User: An arginine sits just past a glycine-rich loop on my target, an acylphosphatase from the PVC group.

Target sequence: MPLVRRRYFFSGHVQGVGFRATCRHLAGGYQVLGHVRNLSDGRVELLAEGSSAEIDRLIEAIKSEMGHYIRETTVHDEPCGEPALTSFAIRL

Starting 68-residue minibinder: MKPTPKQKKLMKIFRKIFRKIGKKMKKAKPGSPKMRQLLTQADNYLDMAEAEGLPKSFLIELLAIVGF

The predicted pose of the binder on its target:
Amino acid sequence: MPLVRRRYFFSGHVQGVGFRATCRHLAGGYQVLGHVRNLSDGRVELLAEGSSAEIDRLIEAIKSEMGHYIRETTVHDEPCGEPALTSFAIRL
Amino acid sequence: MKPTPKQKKLMKIFRKIFRKIGKKMKKAKPGSPKMRQLLTQADNYLDMAEAEGLPKSFLIELLAIVGF
């Protein structure tokens, strides 16, 4: 299965509610590398690399647990592999 | 870029909080409900520290204490 890299942006009441820790915790159940971080504009950025199926499952899990905080989600595809990822981490 | 006197006091408080969380995380079973609770607590306090404008180097220190 080909690897893809996607960058998600979550808008809404997504900072100050444990969103990053929830994402990191949930990511441990899927074959997804990347990071999650708060942006200065109030959004949360989530970078995910894995099969499209694994990324979709992670995103669905996040929305199931935290969706009431999310007003809007946007996504952008990116080239894989640069920079290489070794884990899924909270990033500042 | 220097922290204010208020920020310096908060840094001491946050350091104590994160050390306590880190100690509890060492005792918690990975993947357990207790571990998830501790991770969520650390993230919430990290959000509070960011909102106070504390230095990025200090936020990195807090993350290191809890293994993020």

How do they meet?

Model: All structures and outcomes here are computed predictions, not assay results. That arginine, target Arg20, forms salt bridges with Asp43, Asp47 and Glu50 on binder helix 2. Binder helix 3 rests against target Leu92.

User: Asp43 to Trp, Leu46 to Glu and Lys56 to Arg: keep or toss, binding-wise?

Model: Toss; predicted binding worsens. Binder Asp43 gives up its charge pairing with target Arg20, while Leu46, which grazes that arginine, and Lys56, against target Leu92, also change. No reliable pose emerges, so the blame cannot be divided.

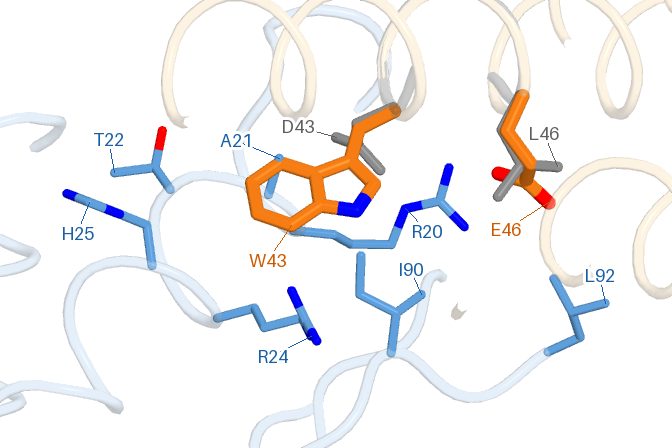
Asp43 to Trp and Leu46 to Glu, overlaid on the earlier pose near target Arg20 and Leu92, with old side chains gray, new ones orange and target residues blue. Here and below, any dashes link polar atoms that lie close in one sampled model; the text goes by what most predictions agree on, which may be fewer bonds.

User: Does Phe68 to Pro improve complementarity at the interface?

Model: No, modelled binding worsens. The binder's terminal Phe68 lies against target Arg24 and Ile90. Proline probably lacks that reach, and the variant's placement is uncertain.

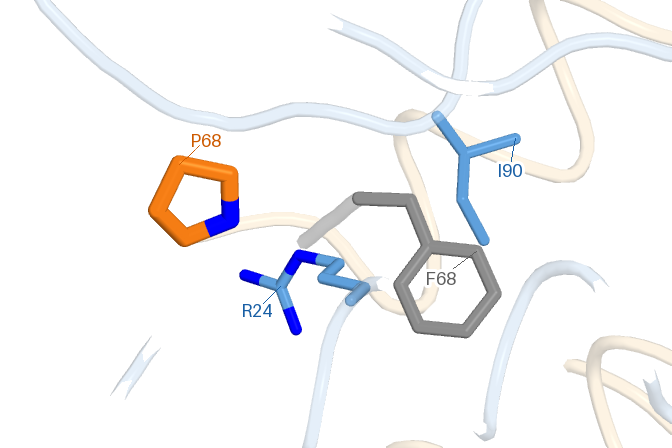
Phe68 to Pro, overlaid near target Arg24 and Ile90.

User: Is the Leu63 to Asp variant worse at binding than the best design so far?

Model: Yes, it is predicted to be worse, with no dependable pose. Leu63 on helix 3 touches target Leu92, whose hydrophobic side chain likely suits a carboxylate poorly.

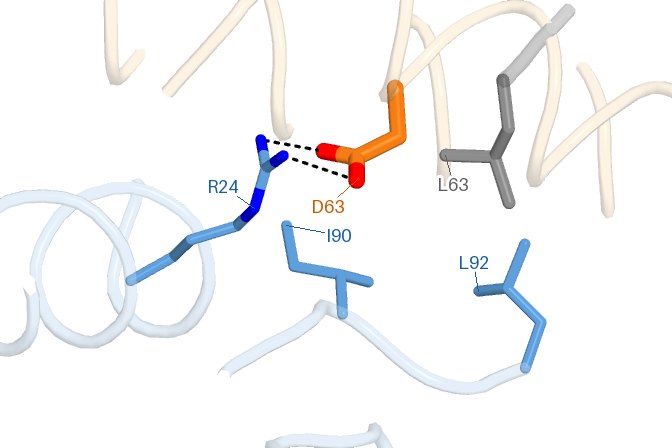
Leu63 to Asp, near target Ile90 and Leu92.

User: I need a binder at least as good as the start. Does Asp43 to Tyr with Lys56 to Glu and Leu63 to Ala clear that bar?

Model: No, it falls short in the prediction and cannot be placed reliably. It removes a partner of target Arg20 and alters side chains against target Leu92; either could matter.

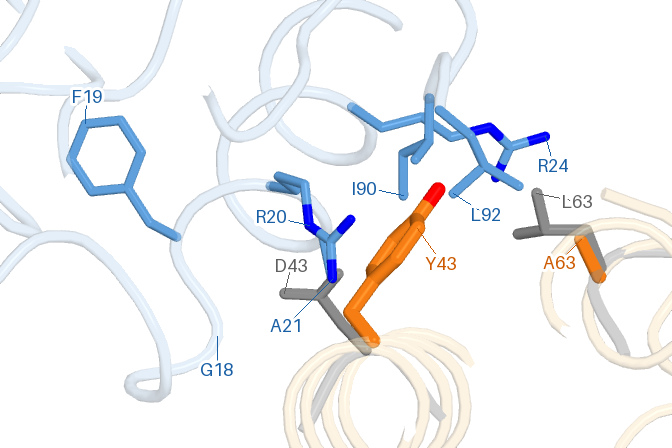
Asp43 to Tyr and Leu63 to Ala, overlaid near target Arg20 and Leu92.

User: Asp47 to Tyr: keep or toss?

Model: Keep; predicted binding improves greatly. This helix 2 position trades a salt bridge to target Arg20 and a hydrogen bond to target Asn38 for packing against Gln15 and Gly16 in the target's loop. Binder Asn44 gains a hydrogen bond to the Gly16 backbone, though binder Asp43 stops packing against Arg20. A flat ring plausibly suits the backbone that glycine leaves exposed.

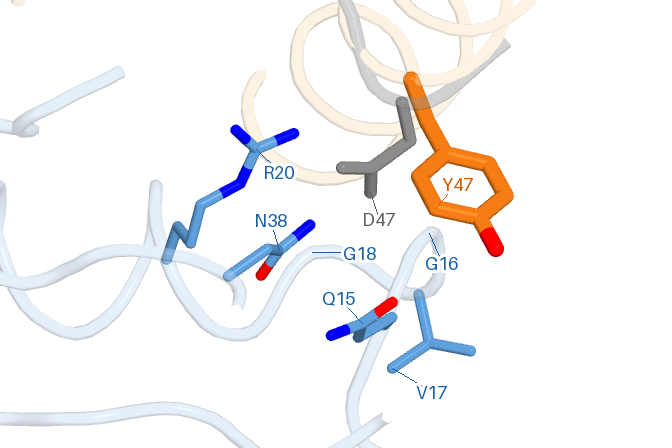
Asp47 to Tyr, near target Gln15, Gly16, Arg20 and Asn38.

User: Do Thr40 to Ala and Phe68 to Leu improve the fit?

Model: Yes, computed binding improves, and both carry forward. Binder position 40 only skims target Val17 and Gly18 either way. Binder Leu68 keeps target Ala21, leaves Ile90, and packs against Arg24 in place of a backbone hydrogen bond. Binder Asp43 also settles against target Gly16. Neither substitution can be credited alone.

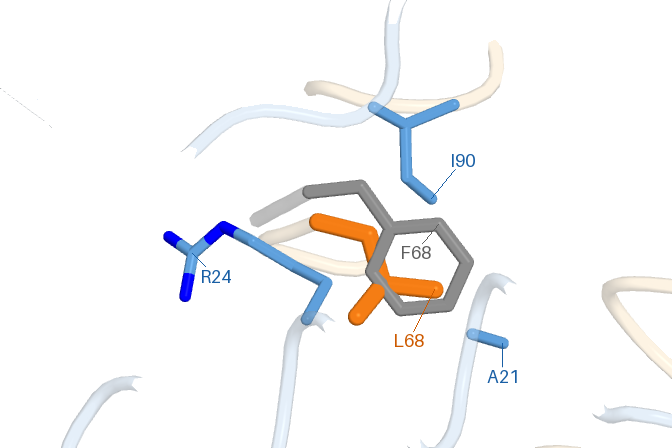
Phe68 to Leu, near target Ala21, Arg24 and Ile90.

User: Is Tyr47 to Asp worse than the best design so far?

Model: Yes, predicted binding is far worse. The salt bridge to target Arg20 returns, but the ring's packing disappears, along with hydrogen bonds from binder Asp43 and Asn44 to target Val17 and Gly16, respectively. Tyrosine seems to help seat its neighbours on the loop.

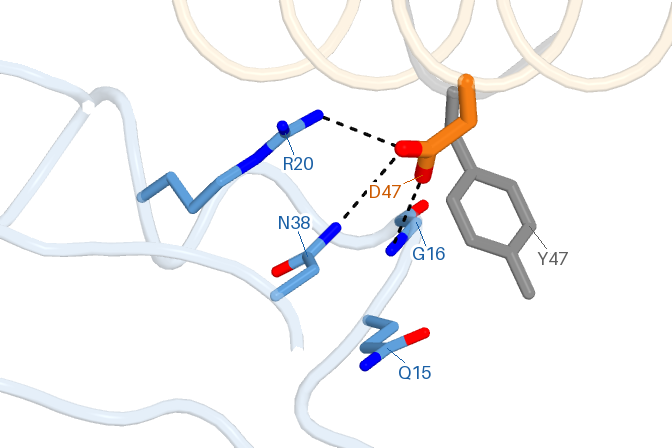
Tyr47 to Asp, near target Gln15, Gly16 and Arg20.

User: Does Met35 to Leu with Leu39 to Arg at least match the best design so far?

Model: No, its modelled binding falls short. On helix 2, Leu35 loses methionine's contact with target His25, while Arg39 hydrogen-bonds to that histidine but leaves target Ala21. Binder Asp43 also loses contacts with target Gly16 and Val17, which may outweigh the new bond.

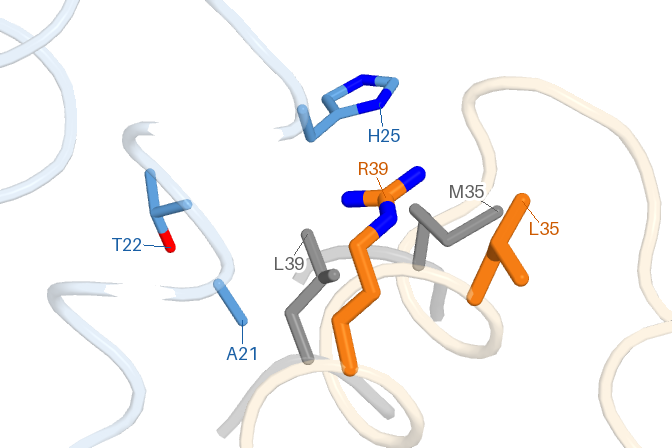
Met35 to Leu and Leu39 to Arg, near target Ala21 and His25.

User: Pro30 to Ser, Ala42 to Val and Ile60 to Leu: keep or toss?

Model: Keep all three; predicted binding improves. Ser30, in a binder loop, hydrogen-bonds to target His25, which proline only brushes. Val42 on helix 2 just reaches target Ala21, and Leu60 on helix 3 turns a glancing contact with target Leu92 into packing. Binder Leu68 also gains His25. This round does not separate their contributions.

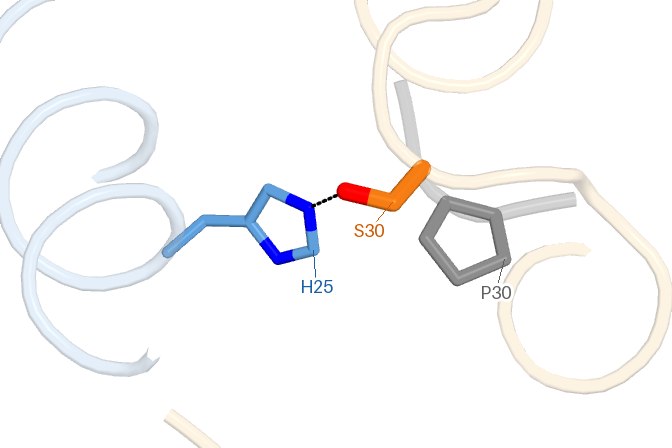
Pro30 to Ser, near target His25.

User: Do Asp43 to Asn and Leu46 to Gln improve complementarity?

Model: No, computed binding worsens sharply, leaving no trustworthy pose. Binder Asp43 hydrogen-bonds to the target backbone from Gly16 through Phe19 and pairs with Arg20, against which binder Leu46 rests. That pocket probably prefers an anion to a neutral amide, though losing the leucine may also hurt.

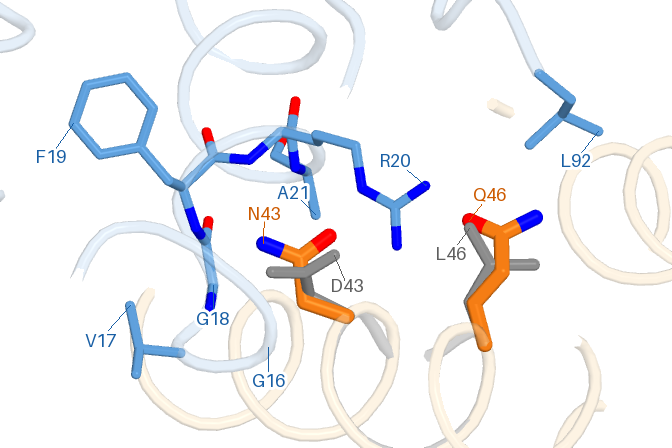
Asp43 to Asn and Leu46 to Gln, overlaid near target Gly16 through Arg20.

User: Is a variant with Arg36 to Ile, Leu39 to Ile and Leu63 to Gln worse?

Model: Yes, far worse in the prediction, and its pose is unresolved. Isoleucine cannot reproduce binder Arg36's salt bridge to target Glu65. Binder Leu39 covers target Ala21 and His25, and binder Leu63 now meets target Ile90, so altered shape and added polarity may contribute.

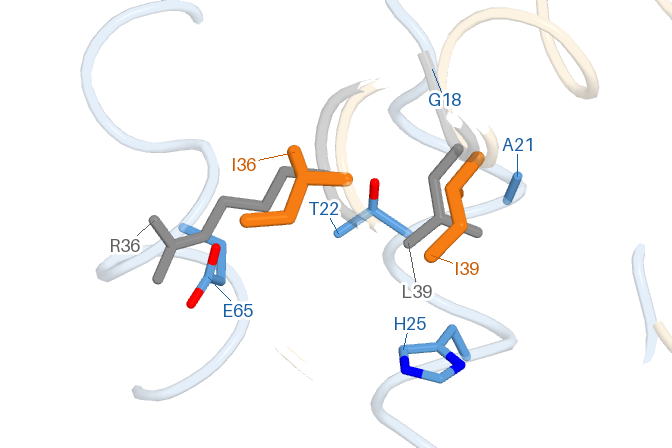
Arg36 to Ile and Leu39 to Ile, near target Ala21, His25 and Glu65.

User: I need to match the best design so far. Do Met35 to Ala, Ala40 to Glu and Leu60 to Val manage that?

Model: No, predicted binding falls far short. Binder Ala35 no longer holds target His25, and binder Val60 hardly reaches target Leu92. Glu40, like the alanine, merely skims the target's loop. Lost packing from the shorter side chains is a plausible cause.

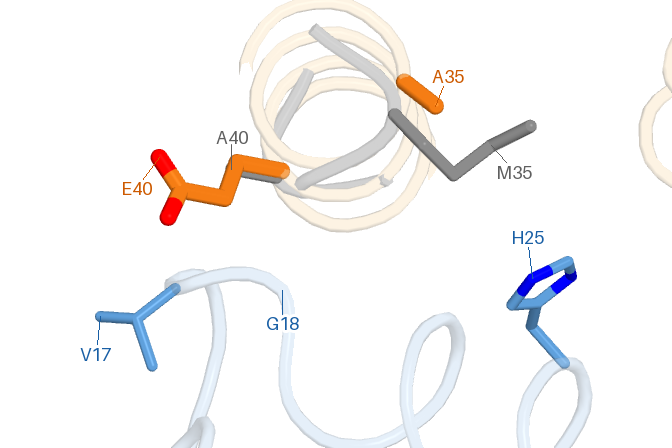
Met35 to Ala and Ala40 to Glu, near target Val17, Gly18 and His25.

User: Tyr47 to Asp on the current design: keep or toss?

Model: Toss; modelled binding worsens. Aspartate again pairs with target Arg20 at the expense of packing on Gln15 and Gly16, and binder Asp43 loses its hold on that glycine. Covering the loop appears more valuable than another salt bridge.

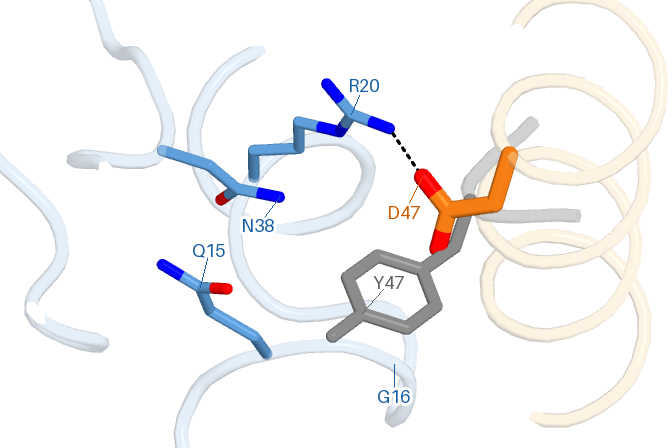
Tyr47 to Asp, near target Gln15, Gly16 and Arg20.

User: Do Leu39 to Phe, Asp43 to Tyr and Tyr47 to Gln improve the interface?

Model: No, expected binding drops steeply, without a credible pose. New rings may crowd target Ala21 and the pocket holding binder Asp43, while glutamine removes the ring over target Gly16.

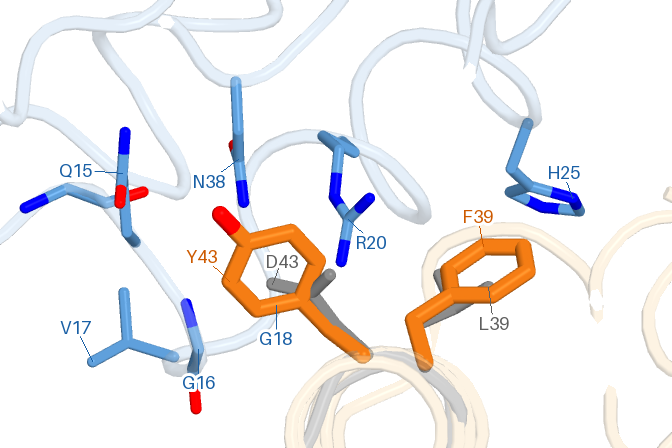
Leu39 to Phe and Asp43 to Tyr, overlaid near target Gly16, Arg20 and His25.

User: Is Leu46 to Met with Tyr47 to Phe and Glu50 to Asp worse than the best design so far?

Model: Yes, it is predicted to be much worse, although each substitution is conservative. On helix 2, Met46 only grazes target Arg20, the shorter Asp50 loses its salt bridge there, and Phe47 has no lasting contact with the target's loop. Tyrosine's hydroxyl might matter, but this round does not isolate it.

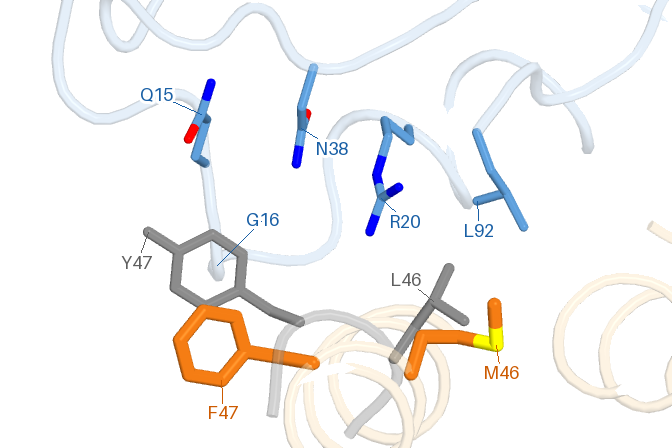
Leu46 to Met and Tyr47 to Phe, near target Gln15, Gly16 and Arg20.

User: Does Leu39 to Ala with Glu50 to Pro and Gly67 to Phe clear the same bar?

Model: No, computed binding falls far below it, and no pose is convincing. Alanine shortens the side chain against target Ala21 and His25, while proline removes a partner of target Arg20 and may distort helix 2. Gly67, in the binder's tail, scarcely meets target Arg24, so contacts say little about that substitution.

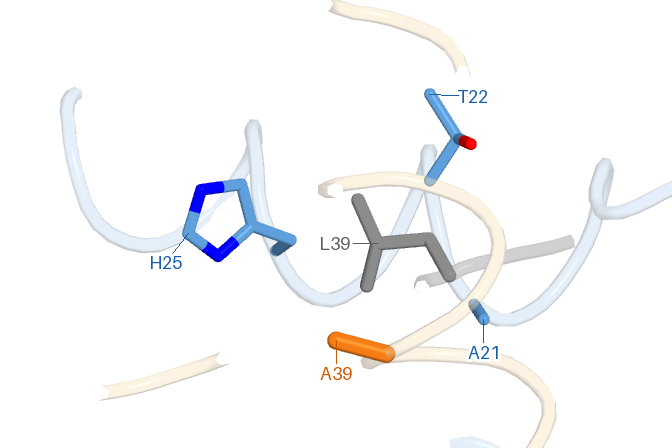
Leu39 to Ala, overlaid near target Ala21 and His25.

User: Which design is best overall?

Model: The one carrying Pro30 to Ser, Thr40 to Ala, Ala42 to Val, Asp47 to Tyr, Ile60 to Leu and Phe68 to Leu, which is predicted to bind far better than the start.

Its sequence: MKPTPKQKKLMKIFRKIFRKIGKKMKKAKSGSPKMRQLLAQVDNYLYMAEAEGLPKSFLLELLAIVGL

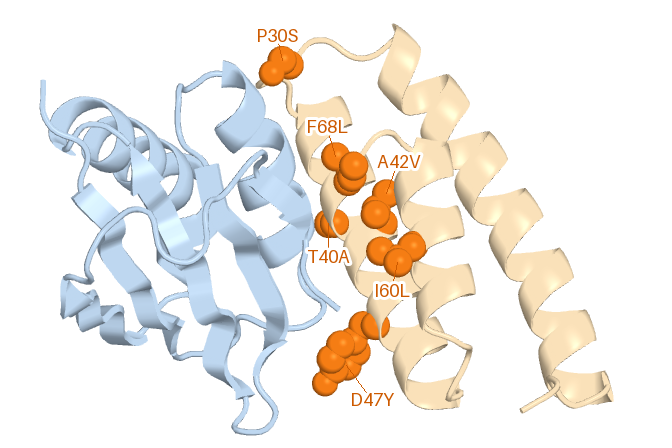
The final complex, with the target pale blue, the binder pale orange and substituted side chains as orange spheres.

User: What does this target want from a binder?

Model: The predictions favor tyrosine at binder position 47, over target Gln15 and Gly16, the best-isolated gain. They also favor a small anion, binder Asp43, in the target's loop, with binder Asn44 hydrogen-bonding alongside and binder Leu46 and Glu50 flanking target Arg20.

Around that centre, they favor sizeable hydrophobic side chains: binder Met35, Leu39 and Leu68 on the target helix bearing His25, and binder Leu59, Leu60 and Leu63 on the target's Ile90 and Leu92 patch. Binder Ser30 and Arg36 add polar links to target His25 and Glu65, respectively.

They disfavor aspartate at binder positions 47 and 63, and proline at 68. Replacing Asp43 or shortening the packing side chains also looks unfavorable, though that evidence comes from combined substitutions.